Substitutions in a minibinder against very short patch repair endonuclease

A tryptophan sits among methionine, isoleucine and phenylalanine side chains at this site on very short patch repair endonuclease, a bacterial DNA repair enzyme. Several arginines line the same surface. Every structure and ranking here came from prediction, and no affinity was measured.

Target sequence: MVDVVSVETRSRMMSGIRAKNTRPEMRLRRFLHKAGFRYRLHDRSLPGTPDLVFPRFRTVILVHGCFWHRHAKCRLATTPGTNVEFWQRKFASNVERDSVAVGELLAAGWKVIVIWECGLKSVSSESRLEWLPGHIAGGLKQYLEWPASE

Starting binder, 91 residues: SKEKFKRKRKISLELLDRLEKEVIEFFAEMEKYDENSDEAFQSFMSIISGSKEYIMQDDADFFHVLYVYLYINLDDDSQPLLDELEKVIKE

Each mutant was compared with the parent, the best design up to that point. Residues belong to the binder unless marked as the target's.

Mutant 1. Asp58→Ser with Leu74→Tyr ranked worse. Both positions lay in loops, where Asp58 had no lasting contact and Leu74 only grazed target Arg23 and Lys121. The mutant could not be placed reliably on the target, and such sparse original contacts did not explain why.

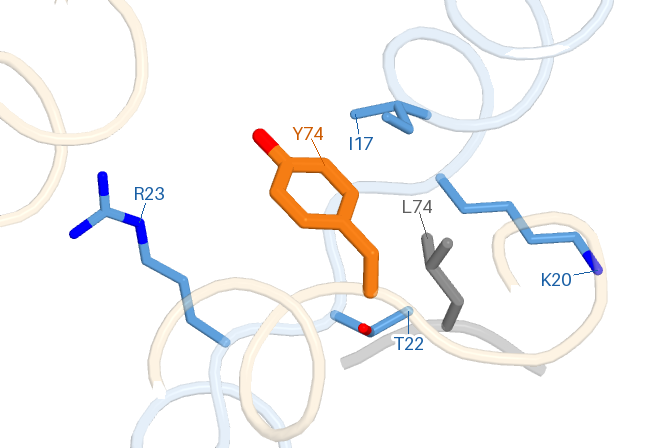
Leu74→Tyr with target Ile17, Lys20, Thr22 and Arg23, showing the old side chain in gray, the new in orange and target residues in blue. Here and below, any dashes link polar atoms that lie close in one sampled model; the text follows the consensus of the predictions, so the two can differ.

Mutant 2. Phe62→Leu and His64→Phe made the modelled interaction much weaker. In helix 3, Phe62 had rested against target Met14, while His64 hydrogen-bonded to target Thr78 and leaned on Pro80. No dependable binding mode emerged. Leucine offers less packing surface and a phenyl ring cannot replace histidine's hydrogen bond, so either change may have contributed.

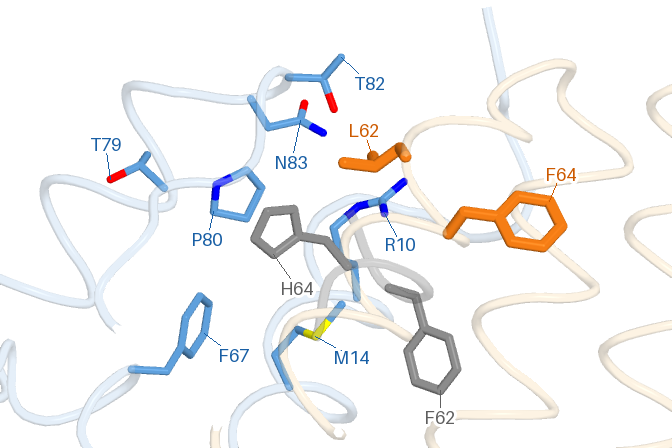
His64→Phe and Phe62→Leu overlaid on the parent's pose, with target residues including Met14, Phe67 and Pro80.

Mutant 3. Glu29→Gln with Asp34→Glu was predicted to destabilize the complex. Glu29 in helix 1 had formed a salt bridge with target Arg23, and loop residue Asp34 had lain against target Asn21. The mutant's placement was uncertain. Removing a charge opposite the arginine was a plausible cause, though the longer side chain at 34 could also have mattered.

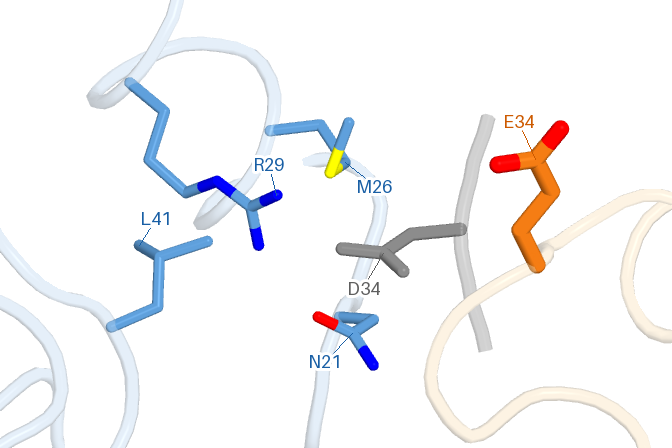
Asp34→Glu overlaid on the parent's pose, with target Asn21, Met26, Arg29 and Leu41.

Mutant 4. With His64→Asp and Glu86→Pro, the design ranked worse. His64 had engaged target Thr78 and Pro80, and Glu86 had paired with target Arg75. No trustworthy pose was found. Aspartate lacks a ring to lay against the target's proline, while proline at 86 removed an acid and may have distorted helix 4.

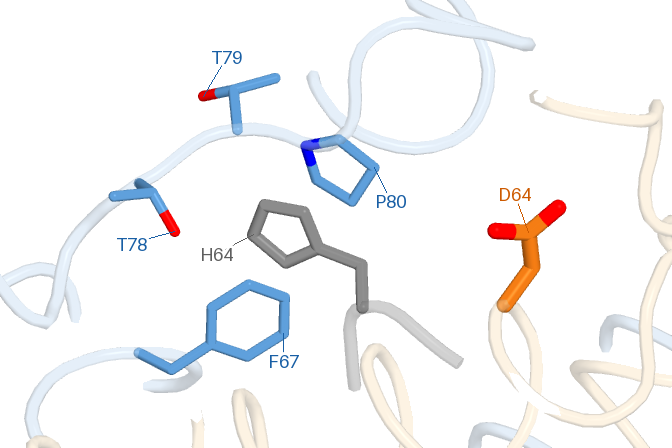
His64→Asp overlaid on the parent's pose, with target Phe67, Thr78, Thr79 and Pro80.

Mutant 5. Asp59→Arg and Asp61→Gln were predicted to destabilize the complex severely. Loop residue Asp59 had formed a salt bridge with target Arg10. Asp61, in helix 3, had hydrogen-bonded to target Thr82, Asn83 and Trp87 and fitted against Pro80. The mutant had no well-defined position, possibly because arginine now faced arginine or because the longer, neutral glutamine disturbed the hydrogen-bond network.

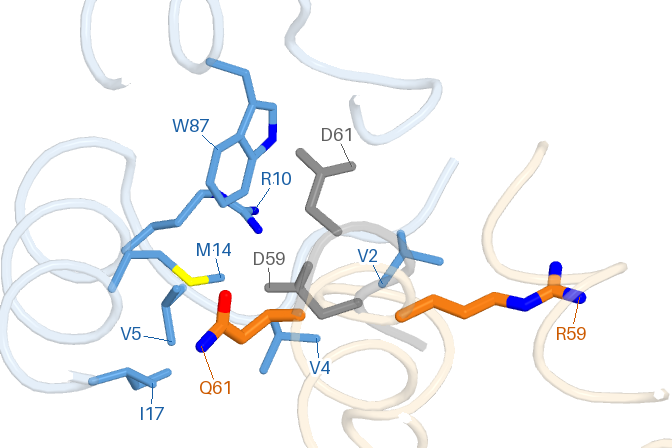
Asp61→Gln and Asp59→Arg overlaid on the parent's pose, with target residues including Arg10, Met14 and Trp87.

Mutant 6. Gln57→Phe with His64→Phe ranked far worse. Loop residue Gln57 had touched target Val2 and hydrogen-bonded to the backbone of target Asp3. Neither new ring could supply the old hydrogen bonds, and the docking was unreliable. Every mutant replacing His64 had fallen behind, suggesting that a polar ring suited target Thr78 and Pro80, although each carried another substitution.

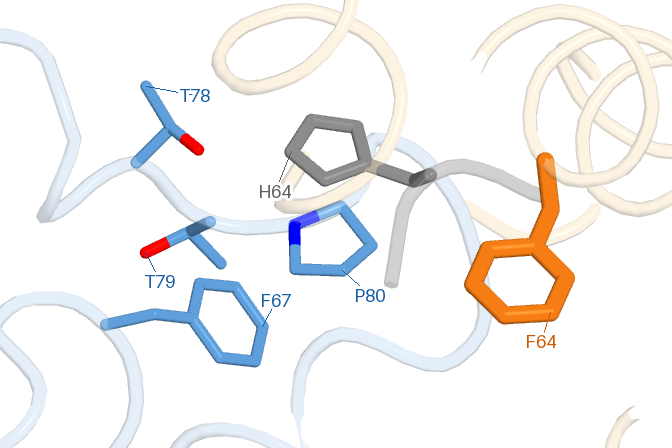
His64→Phe overlaid on the parent's pose, with target Phe67, Thr78, Thr79 and Pro80.

Mutant 7. Phe26→Glu and Ser49→Glu made the modelled interaction much stronger. Phe26 in helix 1 had only brushed target Arg23, whereas Glu26 formed a salt bridge with it. Position 49 in helix 2 had no persistent contact before or after. The binder also shifted: Met30 and Ala40 met target Met26, and Ala40 reached target Asn21. Ala40 and Phe44 left target Ile17, and Ser43 stopped packing against target Met13. The new charge pair was the likeliest explanation, but its effect was not isolated. This mutant became the parent.

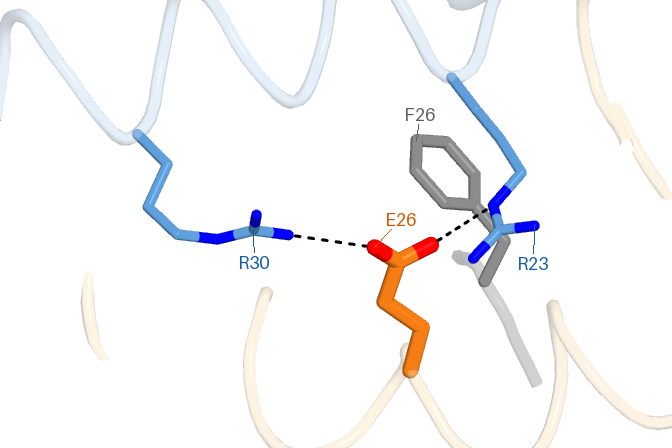
Phe26→Glu with target Arg23 and Arg30, the earlier binder superposed on the mutant's pose.

Mutant 8. Glu29→Met with Glu86→Phe was predicted to destabilize the complex greatly. In the new parent, Glu29 merely skimmed target Arg30, while Glu86 still paired with target Arg75. The mutant's orientation was unresolved. As in mutant 4, losing the acid at 86 may have been costly, and both hydrophobic replacements reduced the negative charge facing a basic surface.

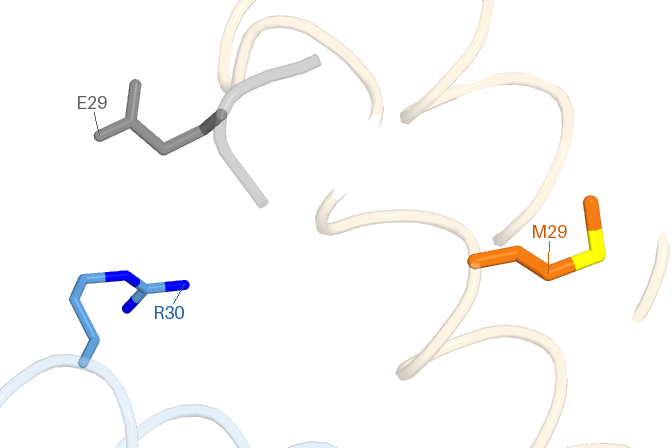
Glu29→Met overlaid on the parent's pose, with target Arg30.

Mutant 9. After Tyr71→Leu and Asp75→Asn, the modelled interaction became far weaker. Tyr71 in helix 3 had hydrogen-bonded to target Arg75 and lain against it, Leu76 and Lys121. Loop residue Asp75 had formed salt bridges with target Arg23 and Arg27. No credible pose remained. Leucine lacks tyrosine's ring and hydroxyl, and asparagine lacks aspartate's charge, so either loss could have been responsible.

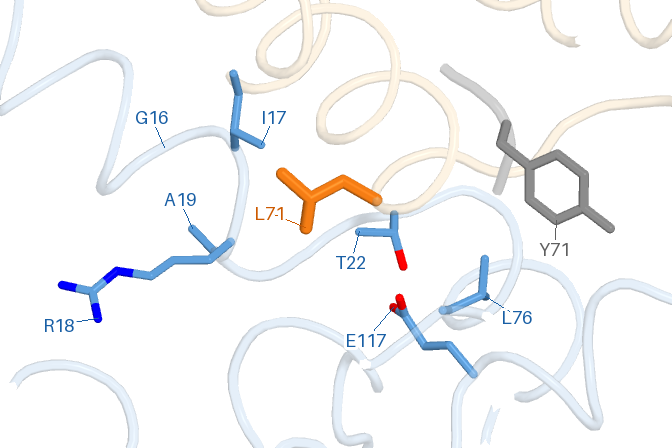
Tyr71→Leu overlaid on the parent's pose, with target residues including Ile17, Leu76 and Glu117.

Mutant 10. Glu26→Pro with Val65→Ala ranked far worse. Glu26 had paired with target Arg23, and Val65 in helix 3 had nestled among target Met14, Ile17, Phe67 and Trp87. The mutant could not be positioned with confidence. Alanine probably underfilled that hydrophobic patch, while proline removed the acid and may have kinked helix 1.

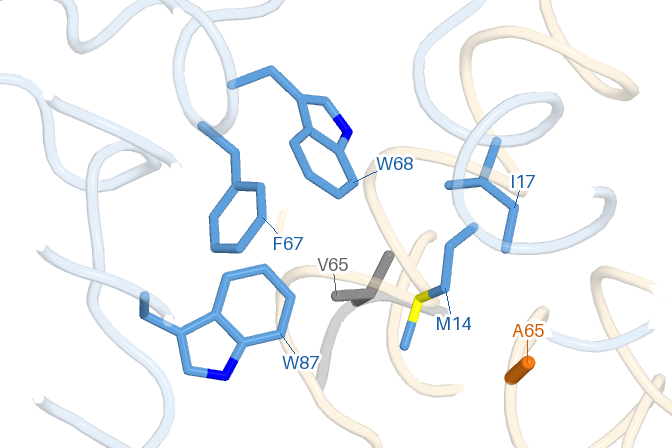
Val65→Ala overlaid on the parent's pose, with target Met14, Ile17, Phe67, Trp68 and Trp87.

Mutant 11. Leu19→Ile and Asn73→Phe weakened the modelled interaction. In helix 1, Ile19 lost the faint touch Leu19 had made with target Arg23. In helix 3, Phe73 kept its main-chain hydrogen bond to that arginine and spread over target Thr22, Arg23 and Pro24, but lost asparagine's side-chain bond to the arginine's backbone. Elsewhere, Ile72 gained target Leu76 and Ala40 lost target Met26. The added packing may not have repaid the missing hydrogen bond.

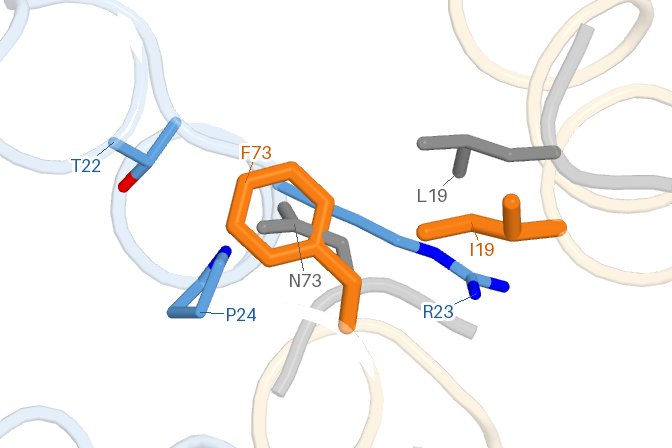
Asn73→Phe and Leu19→Ile with target Thr22, Arg23 and Pro24.

Mutant 12. Glu26→Phe with Val65→Ala was predicted to destabilize the complex sharply. The acid facing target Arg23 was again removed, along with valine's bulk beside target Phe67 and Trp87, and no convincing pose resulted. A large loss thus occurred without proline, but the contributions of positions 26 and 65 remained entangled.

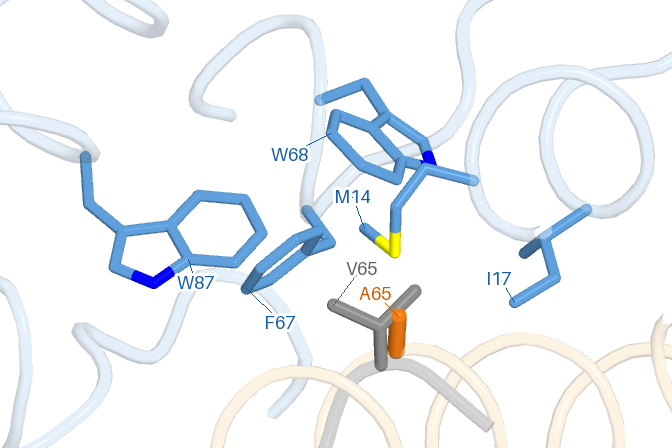
Val65→Ala with target Met14, Ile17, Phe67, Trp68 and Trp87.

Mutant 13. Ala40→Asp and Ile72→Asp left the ranking essentially unchanged. Asp40 in helix 2 kept alanine's contact with target Met26, dropped target Asn21 and gained a salt bridge to target Arg29. In helix 3, Ile72 had rested on target Pro24 and Glu117, whereas Asp72 brought a like charge close to that glutamate. Tyr33 gained contacts with target Arg29 and His33, Asp34 hydrogen-bonded to target Tyr39, and Ile47 left target Met13. Gains and losses may have cancelled. The parent was retained.

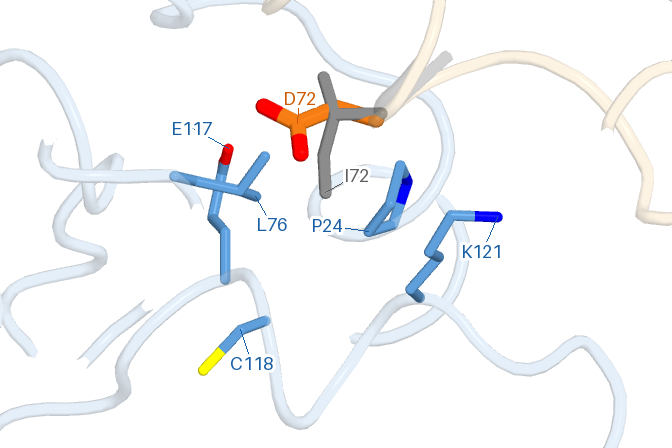
Ile72→Asp with target Pro24, Leu76, Glu117, Cys118 and Lys121.

Mutant 14. Glu22→Arg with Glu39→Gln was predicted to stabilize the complex. Glu22 in helix 1 had paired with target Arg23, but Arg22 made no consistent contact. Gln39 in helix 2 grazed target Asn21, as Glu39 had. These contacts did not explain the gain. It may have come from adjustments elsewhere: Met30 met target Arg23, Glu53 hydrogen-bonded to target Thr9, and Phe62 reached target Arg10, although Ala40 left target Asn21 and Ile47 left target Met13. Both substitutions entered the new parent.

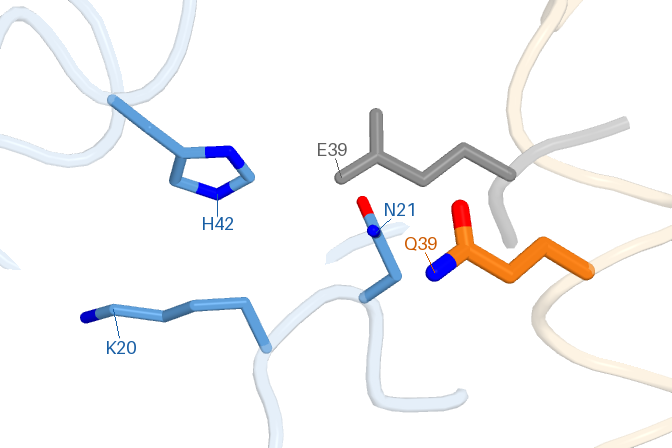
Glu39→Gln with target Lys20, Asn21 and His42.

Mutant 15. With Glu26→Phe and Phe44→Met, the modelled interaction was much weaker. The salt bridge to target Arg23 gave way to a glancing touch. Met44 in helix 2 packed against target Ile17, where Phe44 had held no stable contact. The binder shifted, bringing Ile72 onto target Pro24 but taking Phe27 off target Arg23 and Tyr33 off target Arg30 and His33. This mirrored mutant 7, again suggesting that the acid at 26 helped set the pose.

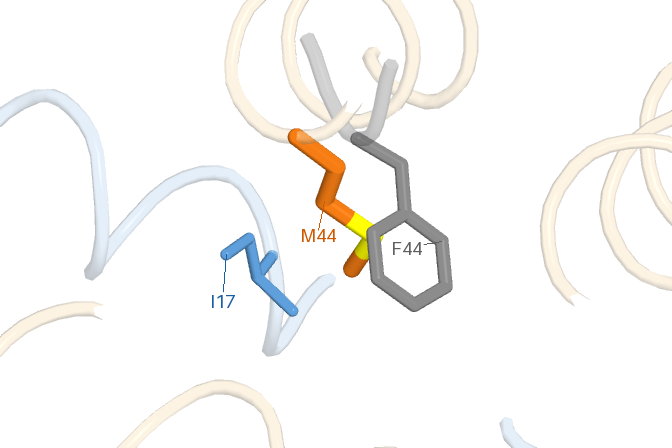
Phe44→Met with target Ile17, the parent superposed on the mutant's pose.

The best design was mutant 14, carrying Glu22→Arg, Phe26→Glu, Glu39→Gln and Ser49→Glu. It ranked far better than the starting binder, and its interface was predicted with confidence.

Final binder: SKEKFKRKRKISLELLDRLEKRVIEEFAEMEKYDENSDQAFQSFMSIIEGSKEYIMQDDADFFHVLYVYLYINLDDDSQPLLDELEKVIKE

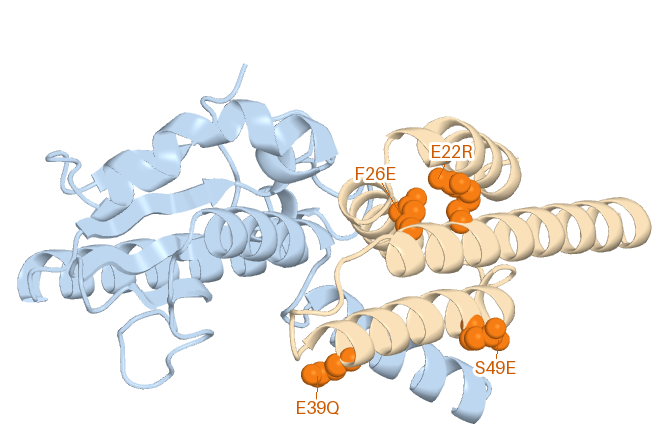
The final complex, with the target in pale blue, the binder in pale orange and side chains differing from the start as orange spheres.

Because substitutions came in pairs, preferences at single positions remained inferences. The predictions favored acids facing the target's arginines: Glu26 at Arg23 most clearly, then Asp75 at Arg23 and Arg27, and Asp59 at Arg10. They also favored retaining Glu86, which paired with target Arg75 in earlier parents. Not every acid was needed, since the best design gave up Glu22.

Helix 3 carried the core of the modelled interface. There the predictions favored an aromatic at 62 over target Met13 and Met14, and valine's hydrophobic bulk at 65 against target Ile17, Phe67 and Trp87. Around these they favored side chains that hydrogen-bond: Asp61 to target Thr82, Asn83 and Trp87, His64 to target Thr78, Tyr71 to target Arg75, and Asn73 to the backbone of target Arg23. They argued against shrinking the core side chains, replacing those polar groups with hydrophobic ones, putting proline into helices, or removing the negative charge at 26, 59 or 75.